Mutations in a minibinder designed against a T9SS type A sorting domain-containing protein

The target is a T9SS type A sorting domain-containing protein from the Bacteroidota/Chlorobiota group.

Target sequence: MSSHNNHPKLVWQKNPEQDVDYYRIYRKKGTGNYTLLTTVSVSLPTEYVDNEETVCNPPPGAHCENEVVAKYYITAVDLTSKVSLPSNEVEAILQGTPPSKPTADNPFNGAVYAYSLSQNYPNPFNPTTTISYSIKSPGLVSLKVYDILGTEVASLVNENQEAGNYSVEFNAYNLTSGIYFYTLTSGNFVETKKLILLK

Starting binder sequence: RPAHYFPLRLGEYEVEWYEVYVEDGELRFRRYGEPDEIDEDDFLARFIQDYLNRGETVREAVRDFRAMLDYVRENPGETRFFERWEPDR

Predicted structure:
């Protein structure tokens, strides 16, 4: 078990048999049960970065505020859909409450939403960009834009929203070129990203 | 290399450490444990997120960010761990 950009990274050896189709990655956190996290095609490198989690890896002389033990294992699935025995378990120590996110390949389980704020696209932009985000729990959602002095220059969302995926357009026609920041707030979730206006 | 270390709260229970240092007369920024540097504006975005997670304002974050950068510029040979956030709650 290792980490990459403060996220857990799993590395494993290829199975010796040539009929492996893909690998399944399982994770459990704390006292919870193992759940399927993702699959990795045999054609890809035998590694996976769990971007949903952050490891507890402070510099010397510091420590994390909270710790949660996560455990991982993998299985191999062959071309006839036969599943191997699980690999050995590996551990990572995480910080914070685990987030829950829908997987890209989860059409059979219905939508499971997590809080997220995506980088605007296009970025840089002129004068219109799209900001996408996700809401996990119903409640008041605020999406605001600030200039480099910290002054609010736009309020794009300020309403109650249900769980789901959302997109909003930001039209900066009346703003000057430069760096701006946008912040999504809903409940205890807060995330800020940078956007670049180039007229 | 001397560096100033800042713990930034990016979520309710998510703290990430950042290095701020001077190299070739320029301020540099890096998430601890990562090979690539980030630019000043990306670091400011994270600094703002930290302030908002603590119930402060974006304007306060911008003001304090500038003061922090000035401090690091004036103390390039110092290694210091800042403890501006409360530990466990």
């Amino acid at each position: 078990m290792s980490s990459h950009n403060n996220h857990p990274k799993l590395v494993w050896q290829k199975n010796p048999e040539q009929d492996v189709d893909y690998y399944r990655i399982y994770r459990k956190k704390g006292t919870g049960n193992y759940t399927l996290l993702t699959t990795v095609s045999v054609s890809l490198p035998t590694e996976y970065v769990d971007n949903e989690e952050t490891v507890c890896n402070p510099p010397p002389g510091a420590h994390c505020e909270n710790e949660v033990v996560a455990k991982y294992y993998i299985t191999a699935v062959d071309l006839t859909s036969k599943v191997s025995l699980p690999s050995n378990e590996v551990e990572a120590i995480l910080q914070g409450t685990p987030p829950s996110k829908p997987t890209a390949d989860n059409p059979f389980n219905g939508a499971v939403y997590a809080y997220s704020l995506s980088q605007n696209y296009p970025n840089p932009f002129n004068p219109t960009t799209t900001i996408s985000y996700s809401i996990k729990s119903p409640g008041l959602v605020s999406l605001k834009v600030y200039d480099i002095l910290g002054t609010e220059v736009a309020s794009l969302v300020n309403e109650n929203q249900e769980a789901g995926n959302y997109s909003v357009e930001f039209n900066a026609y009346n703003l000057t070129s430069g760096i701006y920041f946008y912040t999504l707030t809903s409940g205890n979730f807060v995330e800020t990203k940078k956007l670049i206006l180039l007229k | 290399r001397p560096a100033h270390y800042f713990p930034l709260r990016l979520g309710e229970y998510e703290v990430e450490w950042y290095e701020v240092y001077v190299e070739d007369g320029e301020l540099r920024f890096r998430r601890y444990g990562e090979p690539d540097e980030i630019d000043e504006d990306d670091f400011l975005a994270r600094f703002i997120q930290d302030y908002l997670n603590r119930g402060e304002t974006v304007r306060e974050a911008v003001r304090d960010f500038r003061a922090m950068l000035d401090y690091v510029r004036e103390n390039p040979g110092e290694t210091r761990f800042f403890e501006r956030w409360e530990p466990d709650r």

All structures and binding effects are computed rather than measured, and may be mistaken.

When F82D is introduced into the starting binder, the initial baseline, predicted binding is essentially unchanged. Neither Phe82 nor Asp82, on the binder's fourth strand, makes steady contact with the target, which may explain why swapping a ring for a charge matters so little. Binder Val15 loses contact with target Glu65, and the baseline is kept.

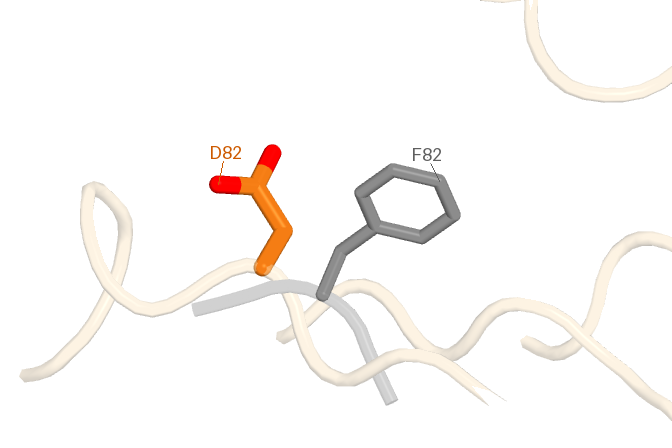
F82D, with no target residue near enough to draw; close-ups show old side chains in gray, new ones in orange and target residues in blue. These views use one predicted model apiece and draw its polar contacts as dashes; only those that persist from model to model count as bonds in the text.

By the model's reckoning, the N53R variant is a stronger binder than the baseline. Asn53, in the binder's first helix, only grazes target Asn188 and Val190. Arg53 hydrogen-bonds to the backbone of Asn188 and rests against Val190, so the gain probably comes from its longer reach, which offers both a hydrogen-bond donor and an aliphatic stem. Although binder Val15 again loses target Glu65, this design becomes the baseline.

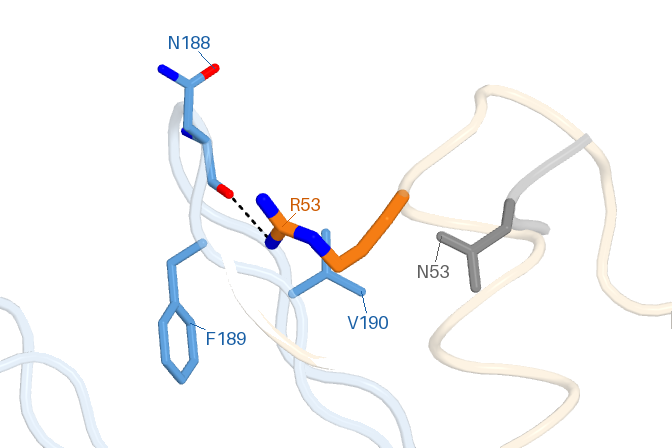
N53R beside target Asn188, Phe189 and Val190.

Predicted affinity for the L44I variant goes down. Leu44 and Ile44, in the first helix, both lie against target Phe181, so the contacts do not explain the loss. Isoleucine branches closer to the backbone and may suit the helix or the aromatic ring less well. Leu44 is retained.

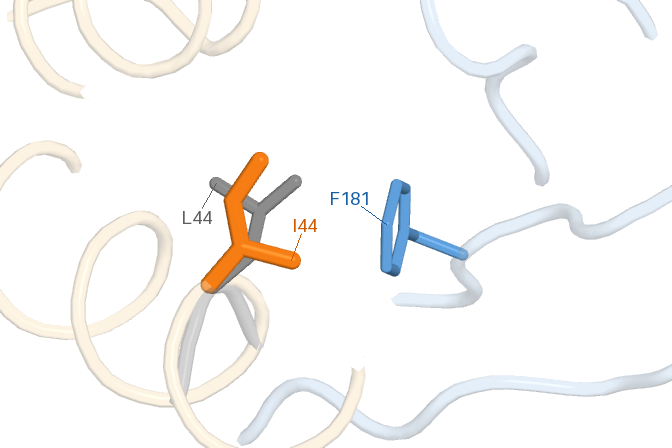
L44I and target Phe181, with the old binder laid onto the new pose.

With L52F+V58T in the baseline, modelled binding stays about the same. Leu52, in the first helix, touches target Thr183 and Val190, and the larger Phe52 also reaches Tyr146 and Thr185. In the second helix, Thr58 preserves the contacts of the similarly shaped Val58 with target Tyr146 and Gly150, while binder Arg59 gains contact with Gly150. The wider coverage brings no net benefit, though opposing effects could cancel. Neither mutation is kept.

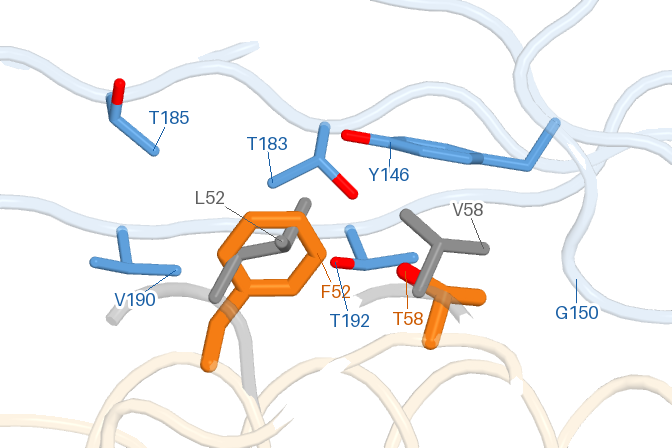
L52F+V58T among target Tyr146, Gly150, Thr183, Thr185, Val190 and Thr192.

The model rates the I48T+L52F variant a far weaker binder than the baseline. Ile48, in the first helix, normally sits against target Phe181 and Thr192, with Leu52 a turn away on Thr183 and Val190. The variant cannot be placed reliably on the target, so its contacts are unknown. Because Phe52 is tolerated alongside Thr58, suspicion falls on the smaller, more polar Thr48, although it is not tested alone. The pair is discarded.

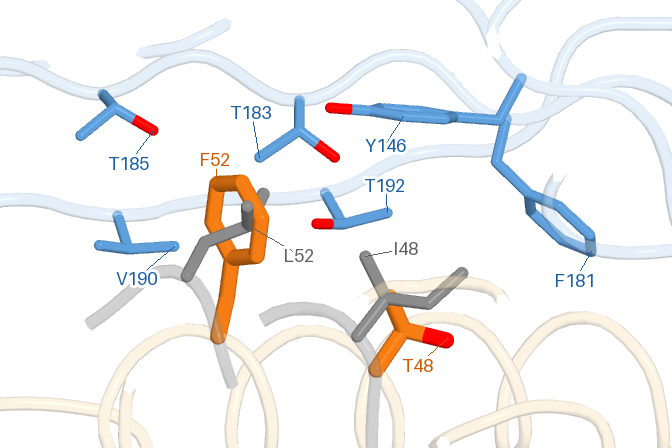
I48T+L52F with target Tyr146, Phe181, Thr183, Thr185, Val190 and Thr192.

Computed affinity for the F81Q+F82Y variant holds level. Binder Phe81 touches target Pro59 and Pro60 in the starting design, but in this comparison neither fourth-strand position makes lasting target contact, before or after mutation. The added polarity therefore seems to have little to act on, and the baseline stands.

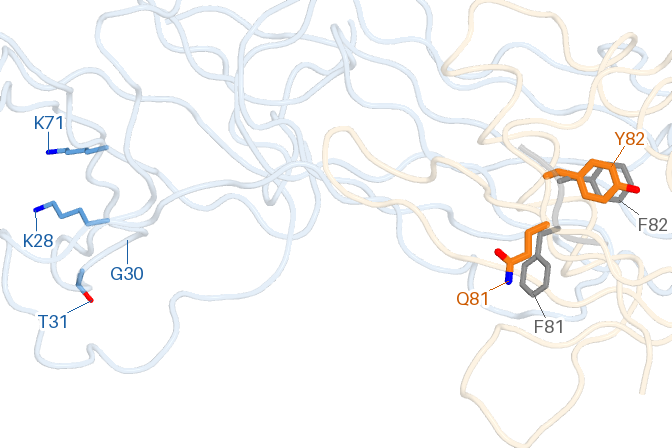
F81Q+F82Y with target Lys28, Gly30, Thr31 and Lys71.

When D41Y is introduced into the baseline, binding is predicted to improve. Asp41, early in the first helix, lies against target Ile179 and Lys194. Tyr41 gives up the lysine, keeps Ile179 and adds Ile148 and Phe181, a hydrophobic patch that plausibly suits an aromatic ring better than a carboxylate. Elsewhere, binder Glu14 and Arg31 pick up target Thr54 and Asn5, respectively, while binder Tyr13 loses target Pro98. This design becomes the baseline.

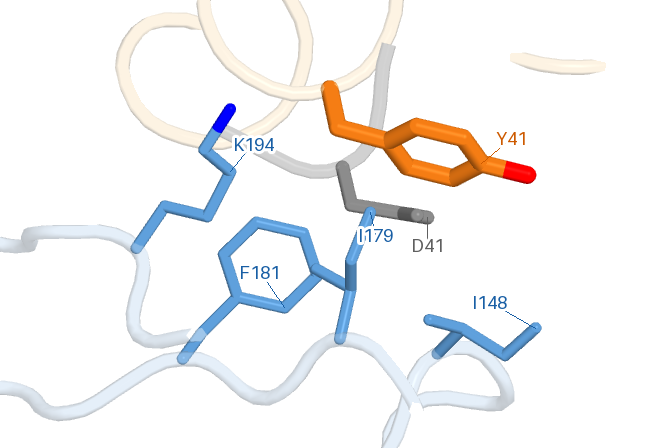
D41Y beside target Ile148, Ile179, Phe181 and Lys194.

In the model, the Y41D+T79V variant binds more weakly than the baseline. The restored Asp41 regains target Lys194 but surrenders Ile148 and Phe181, and binder Tyr32 loses target Asn57. Binder position 79, in a loop, has no steady target contact as threonine or valine. The decline mirrors the preceding gain and most likely reflects removal of the tyrosine, though a contribution from T79V cannot be excluded. Neither is adopted.

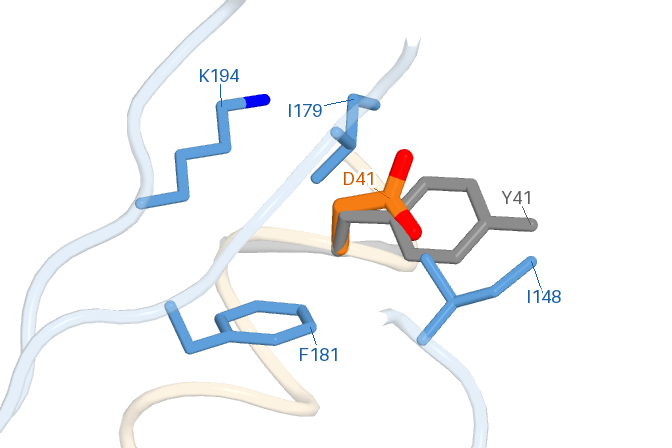
Y41D with target Ile148, Ile179, Phe181 and Lys194.

Predicted affinity for the F81P variant stays about the same. In the current baseline, Phe81 rests on target Pro59 and Pro60, whereas the compact Pro81 touches Gly61 instead. Binder Tyr13 regains target Pro98, and binder Arg31 loses target Asn5. Aromatic rings often pair well with prolines, but this one appears dispensable. The baseline is unchanged.

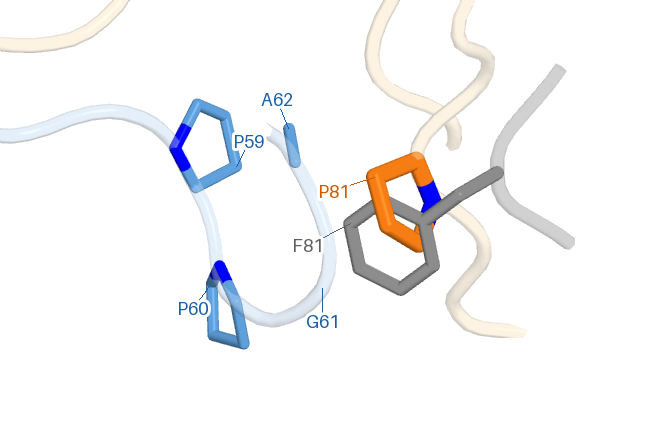
F81P near target Pro59, Pro60, Gly61 and Ala62.

Introducing F81I into the baseline leaves modelled binding much as it was. Ile81 likewise exchanges the two target prolines for Gly61. The similar results for such different side chains suggest that this position contributes little, and Phe81 stays.

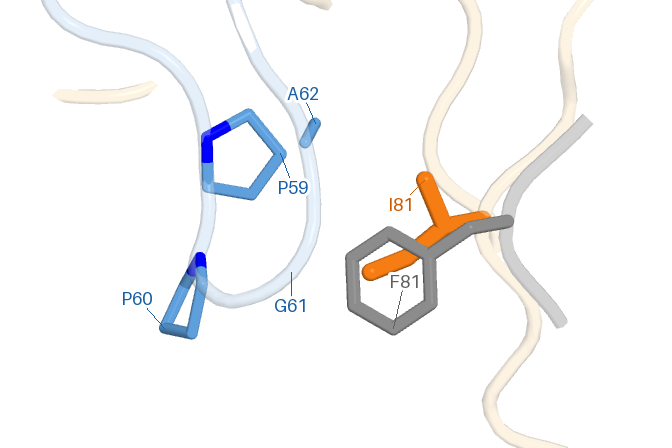
F81I near target Pro59, Pro60, Gly61 and Ala62.

By the model's estimate, the R31E variant is about as good a binder as the baseline. Arg31, on the binder's third strand, touches and hydrogen-bonds to target Asn5. Glu31 bonds to Asn6 instead, while binder Glu34 comes against Asn5. Asparagine can both donate and accept hydrogen bonds, which may be why either charge is accommodated. The mutation is not carried forward.

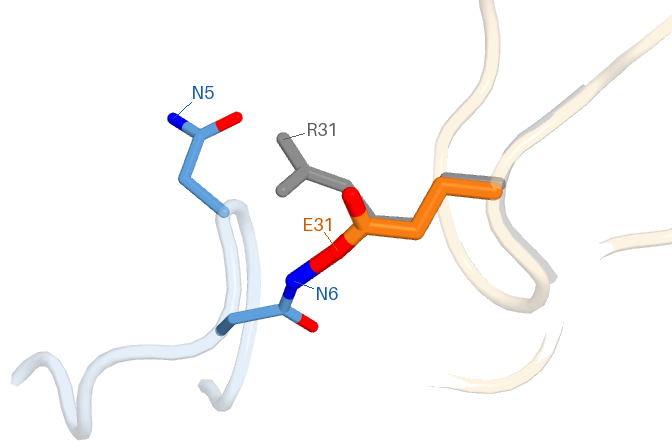
R31E beside target Asn5 and Asn6.

Computed affinity for the E34A+L52T variant goes up. Binder position 34, in a loop, has no steady target contact as glutamate or alanine. Thr52 keeps target Val190 but no longer reaches Thr183. Binder Val62 gains target Ile148, while binder Arg31 and Tyr32 lose target Asn5 and Asn57, respectively. A smaller residue at position 52 might let the helices settle differently, but the contacts offer no clear explanation, and neither mutation can be credited alone. Both enter the baseline.

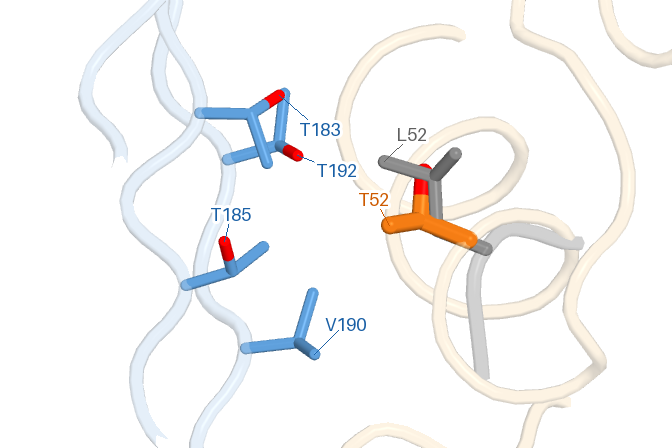
L52T with target Thr183, Thr185, Val190 and Thr192.

When D39R is introduced into the baseline, predicted binding weakens. Asp39, in the loop before the first helix, forms a salt bridge with target Lys194, whereas Arg39 finds no steady partner. Replacing attraction with a like charge is the probable cause. Binder Gln49 and Thr52 also lose their backbone hydrogen bond and contact, respectively, with target Val190, although binder Arg53 gains a bond to that backbone. Binder Tyr13 loses target Thr97. Asp39 is retained.

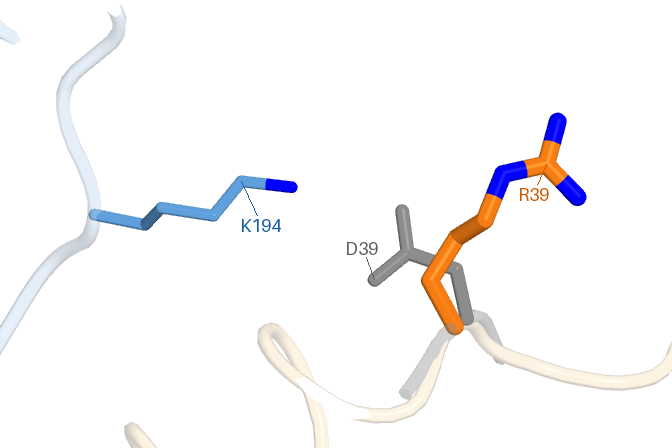
D39R and target Lys194.

The model judges the E12V variant to bind about as well as the baseline. Glu12, in a binder loop, only brushes target Asn188, and Val12 sits more fully against it. A small hydrophobic group presumably gains little from a polar loop residue, and the baseline is kept.

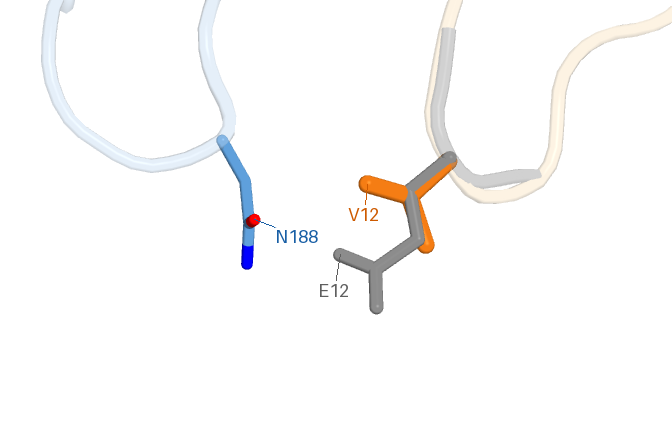
E12V beside target Asn188.

Predicted affinity for the G33I+A45I variant falls sharply, and the binder shifts on the target. Gly33, in a binder loop, lightly touches target Asn57, whereas Ile33 meets target Tyr34, Tyr73 and Glu89. Ala45, in the first helix, lies against target Phe181, and Ile45 touches Lys194 as well. Binder Tyr5 moves from target Pro59 to Leu85, binder Arg9 loses its salt bridge with target Glu65, and binder Tyr13 leaves target Gly96. Added bulk at either site, or lost glycine flexibility, could disrupt the original fit. Neither mutation is kept.

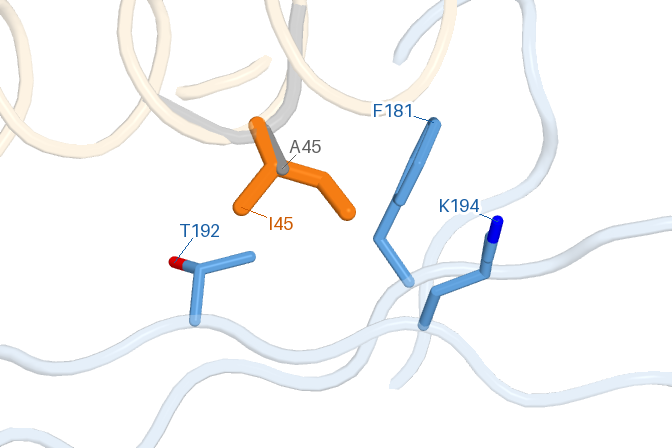
A45I with target Phe181, Thr192 and Lys194, the old binder laid onto the new pose.

The best design overall carries E34A+D41Y+L52T+N53R. It is predicted to bind far better than the starting design, with a confidently modelled interface.

Final binder sequence: RPAHYFPLRLGEYEVEWYEVYVEDGELRFRRYGAPDEIDEYDFLARFIQDYTRRGETVREAVRDFRAMLDYVRENPGETRFFERWEPDR

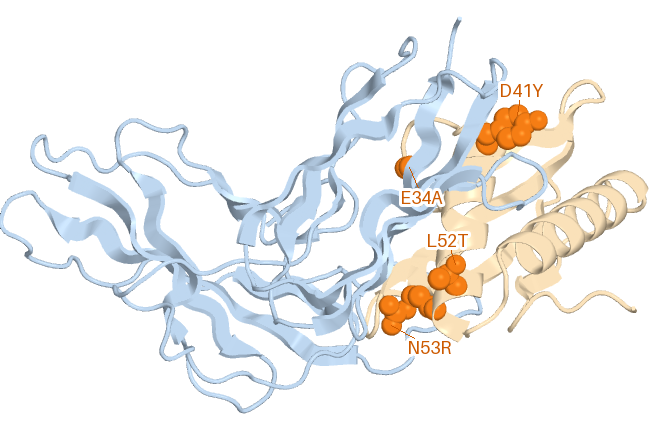
The final complex, with the target in pale blue, the binder in pale orange and side chains that differ from the start as orange spheres.

The predictions favor a binder whose first helix covers the target's hydrophobic strand surface around Ile148, Ile179 and Phe181, using an aromatic Tyr41, nonpolar Leu44 and Ile48, and a small Ala45. Polar contacts flank this patch: acidic binder Asp39 and Asp42 pair with target Lys194, while binder Gln49 and the long Arg53 hydrogen-bond to the backbone of target Val190 and Thr192, and of Asn188, respectively. Binder position 52 accepts several sizes, with threonine favored in combination with Ala34.

The modelled interface also places second-helix Val58, Arg59 and Val62 along the target's Tyr146 to Thr151 segment, binder Tyr5, Trp17 and Tyr32 around target Pro59, and binder Arg9 against target Glu65, although none of these is mutated alone. Binder positions 12, 31, 81 and 82 tolerate the changes tried without gain. The predictions argue against a positive charge at binder position 39, aspartate at 41, isoleucine at 44, threonine at 48 together with phenylalanine at 52, and added bulk at 33 and 45 together.